# Antibody replacements against the MSMEG_0570 family nitrogen starvation response protein

Target sequence: MPAMTYQLRWPDQTVMPCYSPSLIVRERLRPGPMRLDAFLVEIRDCMQIASERVRAKYGFACSAAAEQLAQIEATATRFAPESRIELLPFDPA

Starting antibody Fv, heavy and light chains: VH: QVQLVQSGAEVKKPGSSVKVSCKASGGTFSNYDIHWVRQAPGQGLEWIGRILAENGNTNYNQKFKGRATITADKSTSTAYMELSSLRSEDTAVYYCAREDDDTELPLAYWGQGTLVTVSS VL: QIQLTQSPSSLSASVGDRVTITCSASSSIIYIYWYQQKPGKAPKAWIYYTKKLESGVPSRFSGSGSGTDYTLTISSLQPEDFATYYCQQESINTLTFGGGTKVEIK

Co-folded model of the target and the binder:
């Protein structure tokens, strides 16, 4: 399965390098700013899909998707739900 | 550019076996799942099983476990599906299909199909 | 062990009609695939991960759903859309298909 990386700019302007075990993030999200709460809805769905695809193919849960989501969730607790997060432009595959 | 070419149509008697081949080209054969799917005349699609040629791992639809055997030959980039103890309800078109990593589809590329007719 | 039930099993509609096909899973799943098959041809991948159209699929097609209920919709039916559509799910080490929905154009 192809994997990808993406980068998030948080409201405090720090950049988080992120990982996905599938290309679903590129399919569901467009680069640019969005509300943090809207981003969290989409990224939870993406990581659930990516994890399930790994389980369907290999027969075990992918810890990488869960770990990435946990990092995003933990960081998100430091900001208001309506604050802006930015998905930076993807690198071409 | 990925192509799957299957063996030709077969006519079989009840109680016999059939072995259908699926030769892959246009990419690395051993790293991708090859699936087998059949379709009886006028009926829907039915998954039979899969193989990963790299390690030989297989999984089968429980309906076919004990009768279906899926194998692969890495040196010829060819997968095989053998179905034993044939009955008239096994008359179907048998397809092979390969996954695609780029679009993450389990059944992205399909062979042309092989008609297997079981007649008394 | 997940069963997929498609409905309707067949339908006839006029060019320009909105067509909706449903796929119901016997228990909750995360995503679904759709395939188009024309008579005498192998199936083609059509929609993946519930809503993403495969390359070359016209934008009049859409997919939606979650949990146990999924749909494929054609917003304005065209003559080339005459085909049978199958939903498909994957779970650990198994794939299952819905029974198919045959779309006929009057």
């Amino acid at each position: 399965m192809p994997a990808m990386t993406y980068q998030l700019r948080w409201p405090d302007q720090t950049v988080m390098p992120c990982y996905s075990p599938s290309l679903i993030v590129r399919e569901r999200l467009r680069p640019g700013p969005m509300r943090l709460d809207a981003f969290l809805v989409e990224i939870r769905d993406c990581m659930q899909i990516a994890s399930e695809r790994v389980r369907a193919k290999y027969g075990f849960a992918c810890s990488a998707a869960a770990e990435q989501l946990a990092q995003i969730e933990a960081t998100a607790t430091r900001f208001a739900p309506e604050s802006r997060i930015e998905l930076l432009p993807f690198d071409p595959a | 550019q990925v192509q799957l070419v299957q063996s030709g149509a077969e006519v079989k008697k009840p109680g016999s076996s059939v072995k259908v081949s699926c030769k892959a080209s246009g990419g690395t054969f051993s790293n991708y799942d090859i699936h087998w799917v059949r379709q009886a005349p006028g009926q829907g699609l039915e998954w039979i099983g899969r193989i990963l040629a790299e390690n030989g791992n297989t999984n089968y639809n429980q309906k076919f476990k004990g009768r279906a055997t899926i194998t692969a030959d890495k040196s010829t980039s060819t997968a095989y599906m053998e179905l034993s103890s044939l009955r008239s309800e096994d008359t179907a078109v048998y397809y092979c299909a390969r996954e695609d990593d780029d679009t993450e589809l389990p059944l992205a590329y399909w062979g042309q199909g092989t008609l297997v007719t079981v007649s008394s | 062990q997940i069963q997929l039930t498609q409905s309707p099993s067949s339908l006839s509609a006029s060019v320009g009609d909105r067509v909706t096909i449903t796929c119901s899973a016997s228990s909750s799943i995360i995503y679904i695939y759709w395939y188009q098959q024309k008579p005498g041809k192998a199936p083609k991948a059509w929609i993946y991960y519930t809503k993403k159209l495969e390359s070359g699929v016209p934008s009049r097609f859409s997919g939606s759903g979650s949990g146990t209920d999924y749909t494929l919709t054609i917003s304005s039916l065209q003559p080339e859309d005459f085909a049978t559509y199958y939903c498909q799910q994957e779970s650990i080490n198994t794939l299952t298909f819905g029974g198919g929905t045959k779309v006929e154009i009057k």

The site on this MSMEG_0570 family protein mixes hydrophobic residues (Met1, Pro2, Leu23, Ile24, Ile49) with helical surfaces bearing acids (Glu27, Glu42, Asp45, Glu52) and bases (Arg28, Arg53, Arg55, Lys57). Numbering is sequential along each chain.

All structures and outcomes here are computed predictions, unverified by experiment. Each variant is built on and compared with the baseline, the best design so far. The first baseline is the starting design, which has no reliable modelled position on the target.

1. Is heavy E104A + P106Q + light I30L + Y49T expected to increase affinity? No, a decrease is expected. Heavy CDR3 loses a charge and a rigid proline, and light CDR2 loses a ring. Neither design docks reliably, so contacts cannot explain the drop.

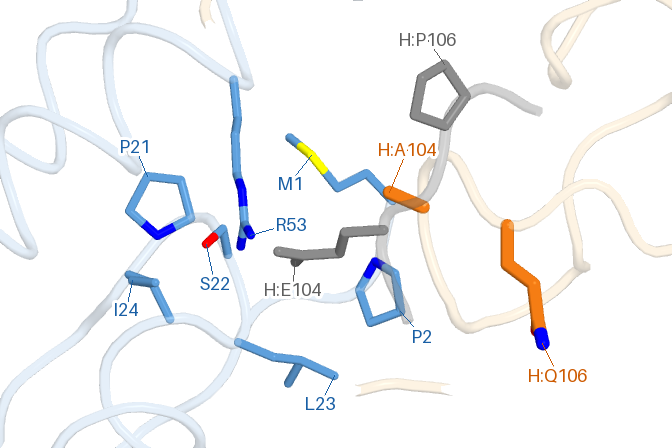
Heavy E104A + P106Q near target Met1, Leu23 and Arg53, with old side chains gray, new ones orange and target residues blue. Throughout, dashed lines are the polar contacts of just the one model drawn; only those that persist from model to model count as bonds in the text.

2. After light Y33D + Y49D + K52Y + I92Q, does predicted binding go down? Yes, it does. The light chain becomes considerably more negative, but its placement remains uncertain, leaving the cause open.

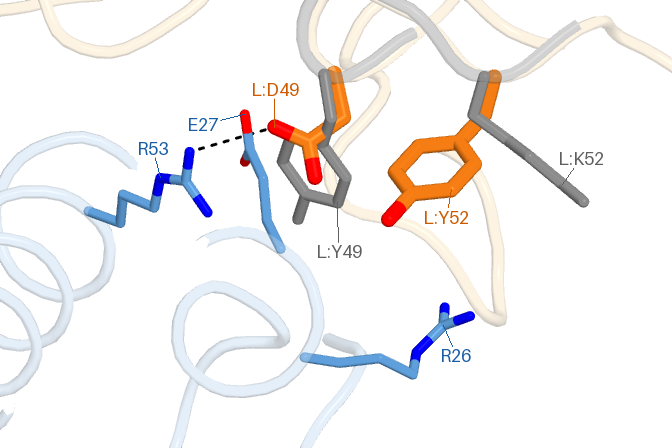
Light Y49D + K52Y in superposition, beside target Arg26, Glu27 and Arg53.

3. What is the net effect of heavy E104D + light Y31F + Y48V + Y49V? A loss in predicted binding. An acid shortens, one tyrosine loses its hydroxyl and two become valines. There are no dependable contacts to interpret, and the starting design remains the baseline.

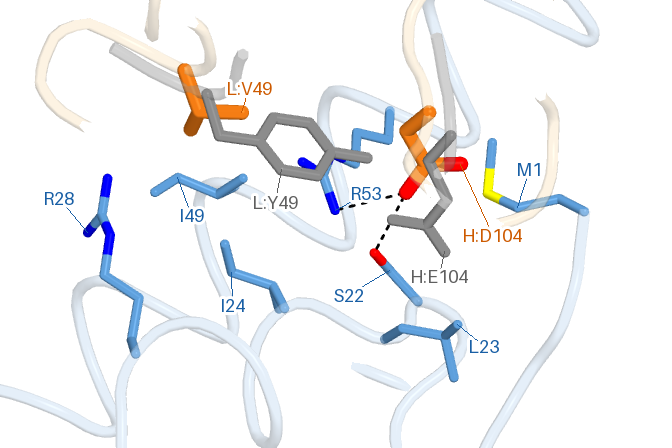
Heavy E104D + light Y49V with target Leu23, Ile24, Ile49 and Arg53.

4. Does heavy D102N + T103S + light K51R + I92G make the binder less sticky? No, it is predicted to be far stickier, and all four replacements enter the baseline. A defined pose emerges. Heavy Asn102 rests on target Leu23, plausibly a better neighbour for an amide than for an acid. Heavy Ser103 touches target Met1 and hydrogen-bonds to target Lys57 and, through its own backbone, Arg53. Light Arg51 forms a salt bridge with target Glu42 while lying against target Arg28; flat guanidinium groups can associate despite their like charge. Light Gly92 only grazes target Glu52 and Arg55, so removing isoleucine may relieve crowding. No single replacement can be credited.

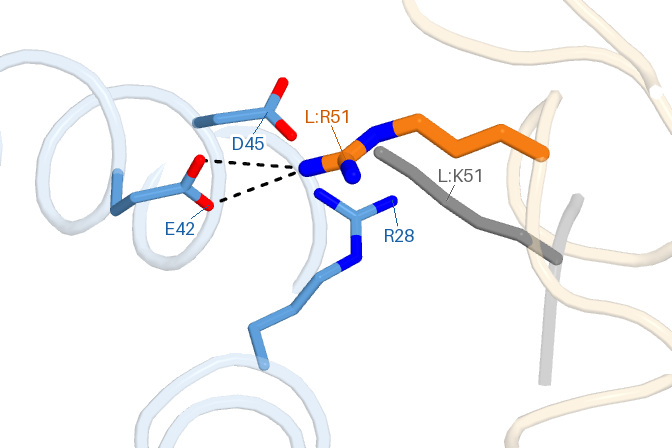
Light K51R with target Arg28, Glu42 and Asp45.

5. How should heavy S103I + light Y49L affect complex formation? It is predicted to be strongly disfavoured. In the baseline, light Tyr49 lies against target Ile24, Ile49 and Arg53, and its backbone bonds to target Arg28. Leucine may cover that patch poorly, while isoleucine lacks the hydroxyl of heavy Ser103. The pose becomes uncertain.

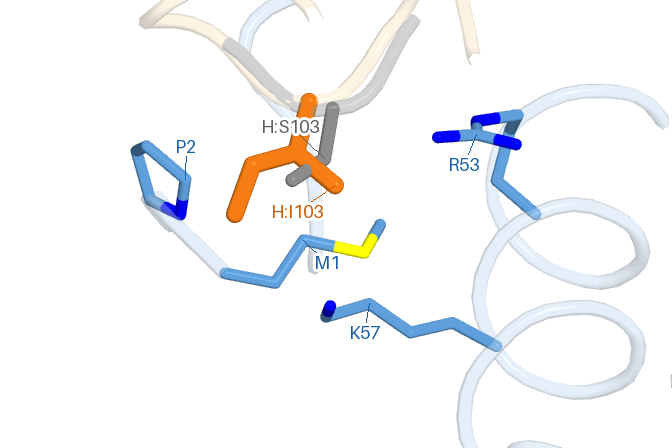
Heavy S103I with target Met1, Arg53 and Lys57.

6. How does heavy E104G + light R51D fare against the baseline? Far worse in the prediction, with no settled pose. Heavy Glu104 only skims the target, although glycine could loosen its loop. Replacing light Arg51 with an acid may turn attraction to target Glu42 into repulsion.

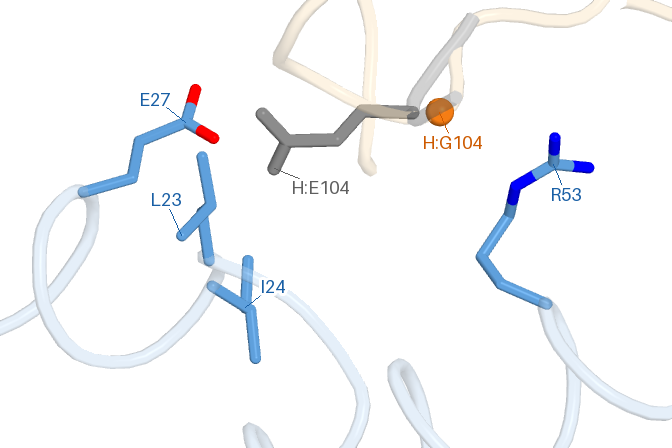
Heavy E104G in superposition, beside target Leu23, Ile24 and Arg53.

7. Is heavy E104D + L105I + light R51K + G92R expected to increase affinity? No, a large decrease is expected. Docking becomes unreliable although light position 51 stays positive. Lysine may not reproduce arginine's fit against target Arg28, or light Arg92 may clash with target Arg55. Heavy Leu105 has no consistent target contact to lose.

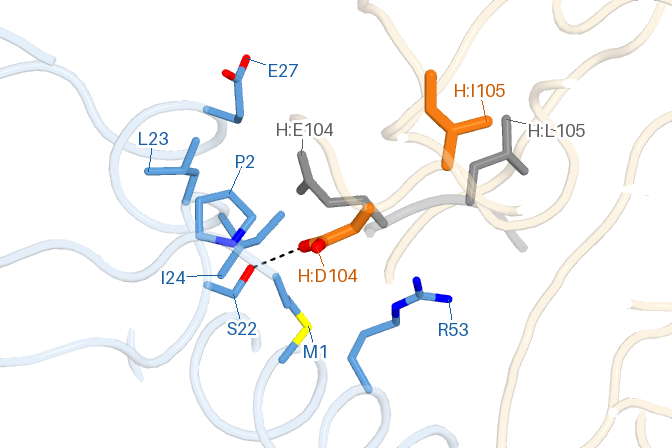
Heavy E104D + L105I with target Leu23, Glu27 and Arg53.

8. After light Y31T + Y48K + Y49F + G92S, does predicted binding fall? Yes, steeply. In the baseline, light Tyr31 covers target Ile49 and Glu52, and light Tyr48 hydrogen-bonds to target Glu27. Both rings go, and keeping one at light position 49 is not enough to preserve a clear pose.

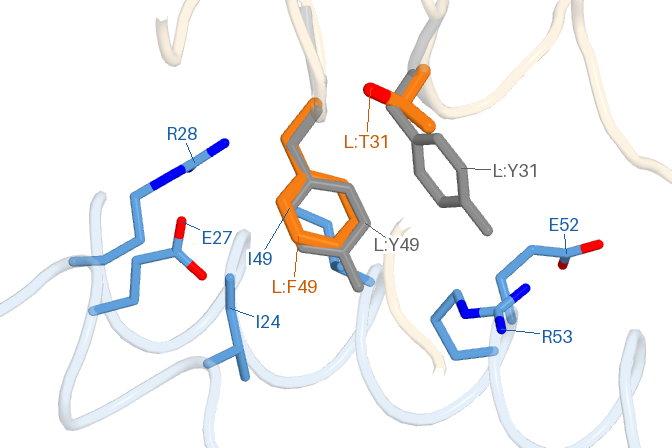
Light Y31T + Y49F in superposition, beside target Ile24, Ile49, Glu52 and Arg53.

9. What is the net effect of heavy D101E + S103F? A large predicted loss in binding. Heavy Asp101 only brushes target Pro2, and its replacement keeps the charge. Phenylalanine may be too bulky for the space heavy Ser103 occupies by target Met1, Arg53 and Lys57, though no reliable pose confirms this.

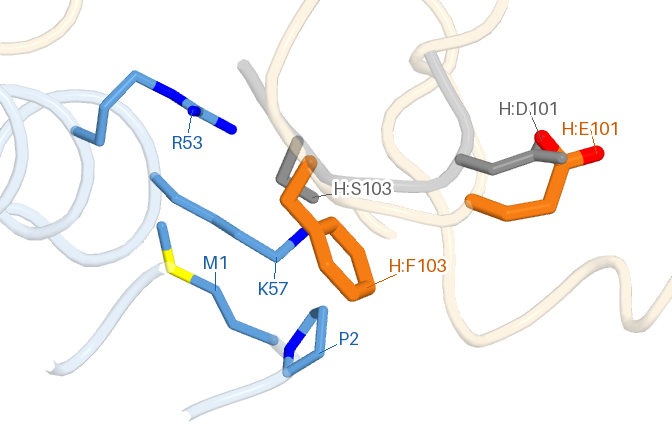
Heavy D101E + S103F with target Met1, Pro2, Arg53 and Lys57.

10. Does heavy N102D + E104D + light Y31F + G92I make the binder less sticky? Yes, much less in the model, and its position becomes unclear. Two replacements restore starting residues, which would return charge beside target Leu23 and bulk beside target Glu52 and Arg55. Either could hurt, as could the other two replacements.

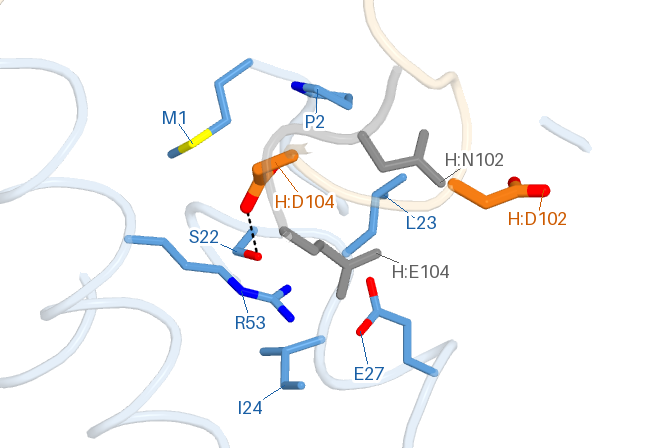
Heavy N102D + E104D with target Leu23, Glu27 and Arg53.

11. How should heavy E104D + L107F + light I30L + K52N affect complex formation? It is predicted to be much less favourable. Only light Ile30 has substantial baseline contacts, with target Gln48, Ile49 and Glu52. Different branching may spoil that fit, or heavy Phe107 may reshape its loop. The variant cannot be placed well enough to tell.

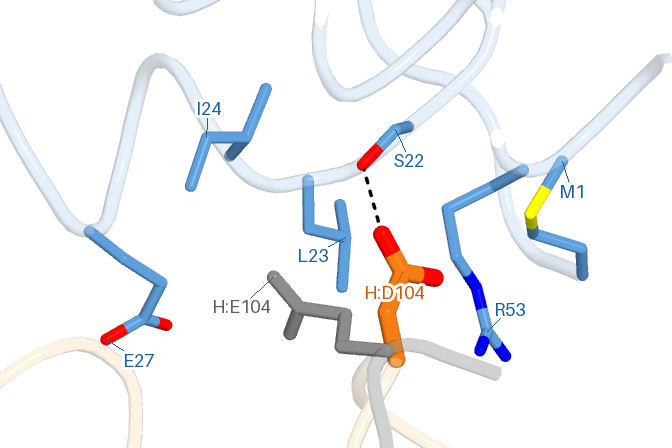
Heavy E104D with target Ser22, Leu23, Glu27 and Arg53.

12. How does light R51H + K52H compare with the baseline? It is predicted to fare far worse, without a dependable pose. Histidine is shorter than arginine and mostly neutral, so it probably cannot maintain the salt bridge to target Glu42. Light Lys52 has only a glancing contact with target Glu27 to lose.

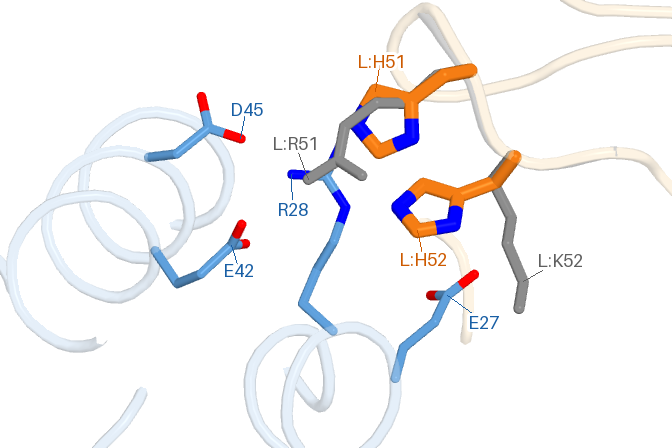
Light R51H + K52H in superposition, beside target Glu27, Arg28 and Glu42.

13. Is heavy D101R + N102Y + S103L + light E90R expected to raise affinity? No, a large decrease is expected. Light Glu90 normally touches target Ala56 and forms a salt bridge with target Arg53, which arginine would probably repel. Larger side chains may also crowd heavy CDR3 against target Met1 and Leu23. No clear pose survives.

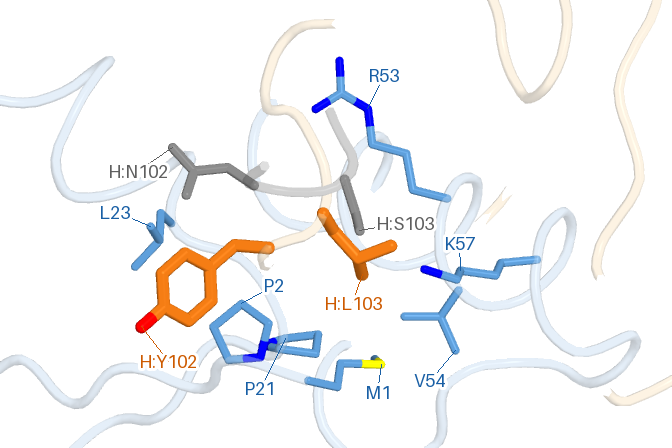
Heavy N102Y + S103L with target Met1, Leu23, Arg53 and Lys57.

14. After light K52T + N93D, does predicted binding go down? No, it goes up, and both replacements join the baseline. Light Thr52 settles against target Glu27, which lysine scarcely meets, suggesting that fit matters more than charge here. Light Asn93 grazes target Arg55 and Gly59, whereas its replacement makes no lasting contact. Elsewhere, light Tyr31 gains a hydrogen bond to the backbone of target Arg53, and light Tyr48 loses its bond to target Glu27. The two replacements' contributions cannot be separated.

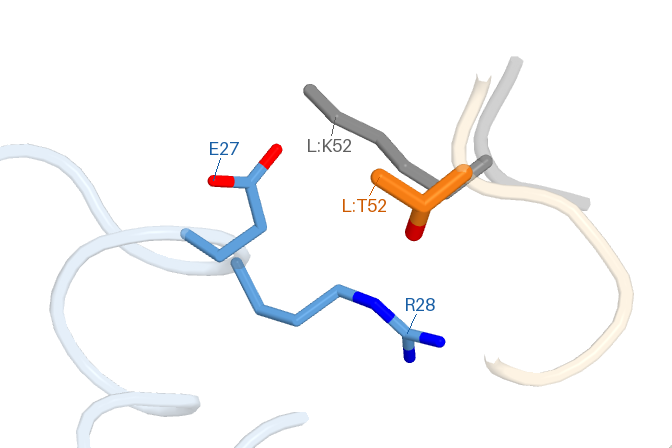
Light K52T with target Glu27 and Arg28.

15. What is the net effect of heavy D33N + light S91N? A loss in predicted binding. Heavy Asn33 turns a faint contact with target Lys57 into a hydrogen bond to that residue's backbone, and heavy Asp101 engages target Met1 and Pro2. Light Asn91 bonds through its backbone to target Arg55, giving up serine's bond to target Glu52. Meanwhile, heavy Asn102 leaves target Leu23, and heavy Ser103 loses its contact with target Met1 and its bond to Arg53. These losses apparently outweigh the gains.

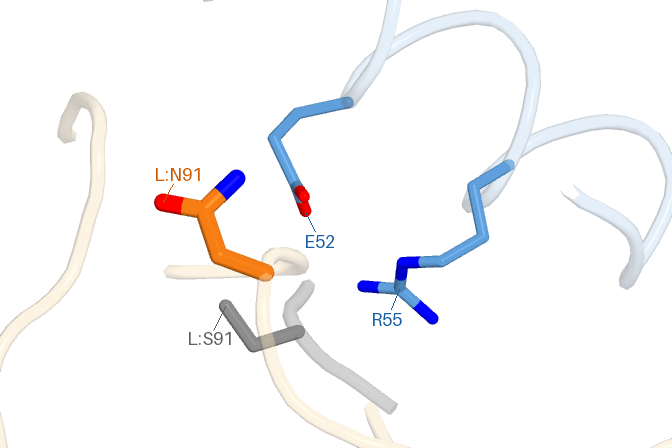
Light S91N with target Glu52 and Arg55.

16. Does heavy D101F + N102D + light R51S + S91Y make the binder less sticky? Yes, it is predicted to be far less sticky, with uncertain docking. Light Ser51 cannot form a salt bridge with target Glu42, and light Tyr91 may not fit where serine bonds to target Glu52. An acid would also return beside target Leu23.

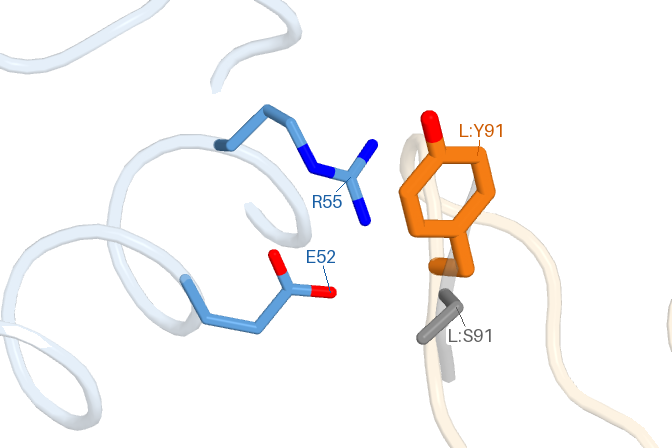
Light S91Y in superposition, beside target Glu52 and Arg55.

17. How should heavy E104D + light R51S affect complex formation? It is predicted to be strongly disfavoured. The pose shifts. Unlike the loosely engaged glutamate, heavy Asp104 hydrogen-bonds to target Ser22, Leu23 and Glu27 and forms a salt bridge with target Arg53, though it sits near the like charge of Glu27. Heavy Glu99 loses its own bridge to that arginine, suggesting that the binder's two acids compete. Light Ser51 loses touch with target Arg28 and Glu42, and heavy Asn102 and Ser103 leave target Leu23 and Met1. New contacts with target Pro2 and Arg26 do not appear to compensate.

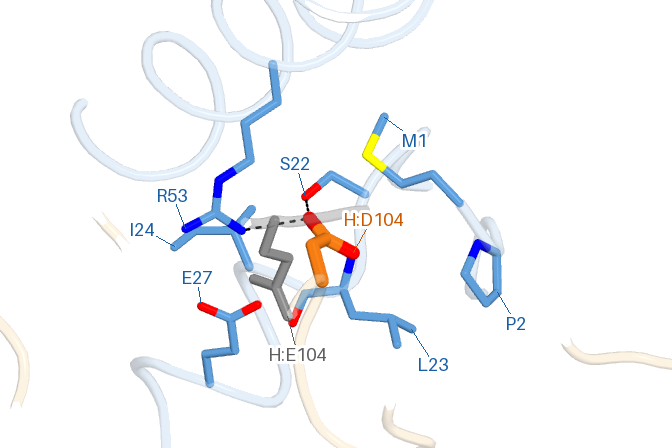
Heavy E104D with target Met1, Ser22, Leu23, Glu27 and Arg53.

The best design is variant 14, predicted to bind far better than the start, with moderate confidence in its interface. It carries heavy D102N + T103S + light K51R + K52T + I92G + N93D.

Final sequence: VH: QVQLVQSGAEVKKPGSSVKVSCKASGGTFSNYDIHWVRQAPGQGLEWIGRILAENGNTNYNQKFKGRATITADKSTSTAYMELSSLRSEDTAVYYCAREDDNSELPLAYWGQGTLVTVSS VL: QIQLTQSPSSLSASVGDRVTITCSASSSIIYIYWYQQKPGKAPKAWIYYTRTLESGVPSRFSGSGSGTDYTLTISSLQPEDFATYYCQQESGDTLTFGGGTKVEIK

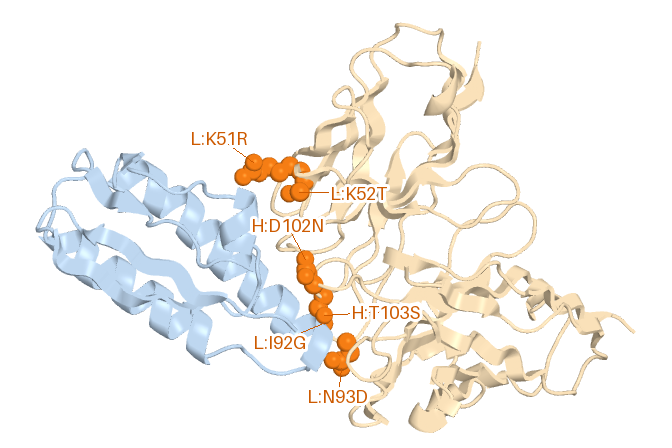
The final complex, with the target pale blue, the binder pale orange and side chains that differ from the start as orange spheres.

The predictions favour matched charges around a hydrophobic patch. Heavy Glu99 pairs with target Arg53 and Lys57, light Glu90 with target Arg53, and light Arg51 with target Glu42. Light Ile30 and the rings of light Tyr31 and Tyr49 cover the surface around target Ile49, while heavy Arg50 bonds to the backbone of target Lys57. Compact, neutral polar side chains are favoured at heavy Asn102 and Ser103 and light Thr52 and Ser91, along with glycine at light position 92.

The predictions argue against bulk at heavy position 103, shortening heavy Glu104, and replacing light Tyr49 or Arg51, although each is tested only alongside other replacements. They also favour preserving this contact network over adding bonds that displace it.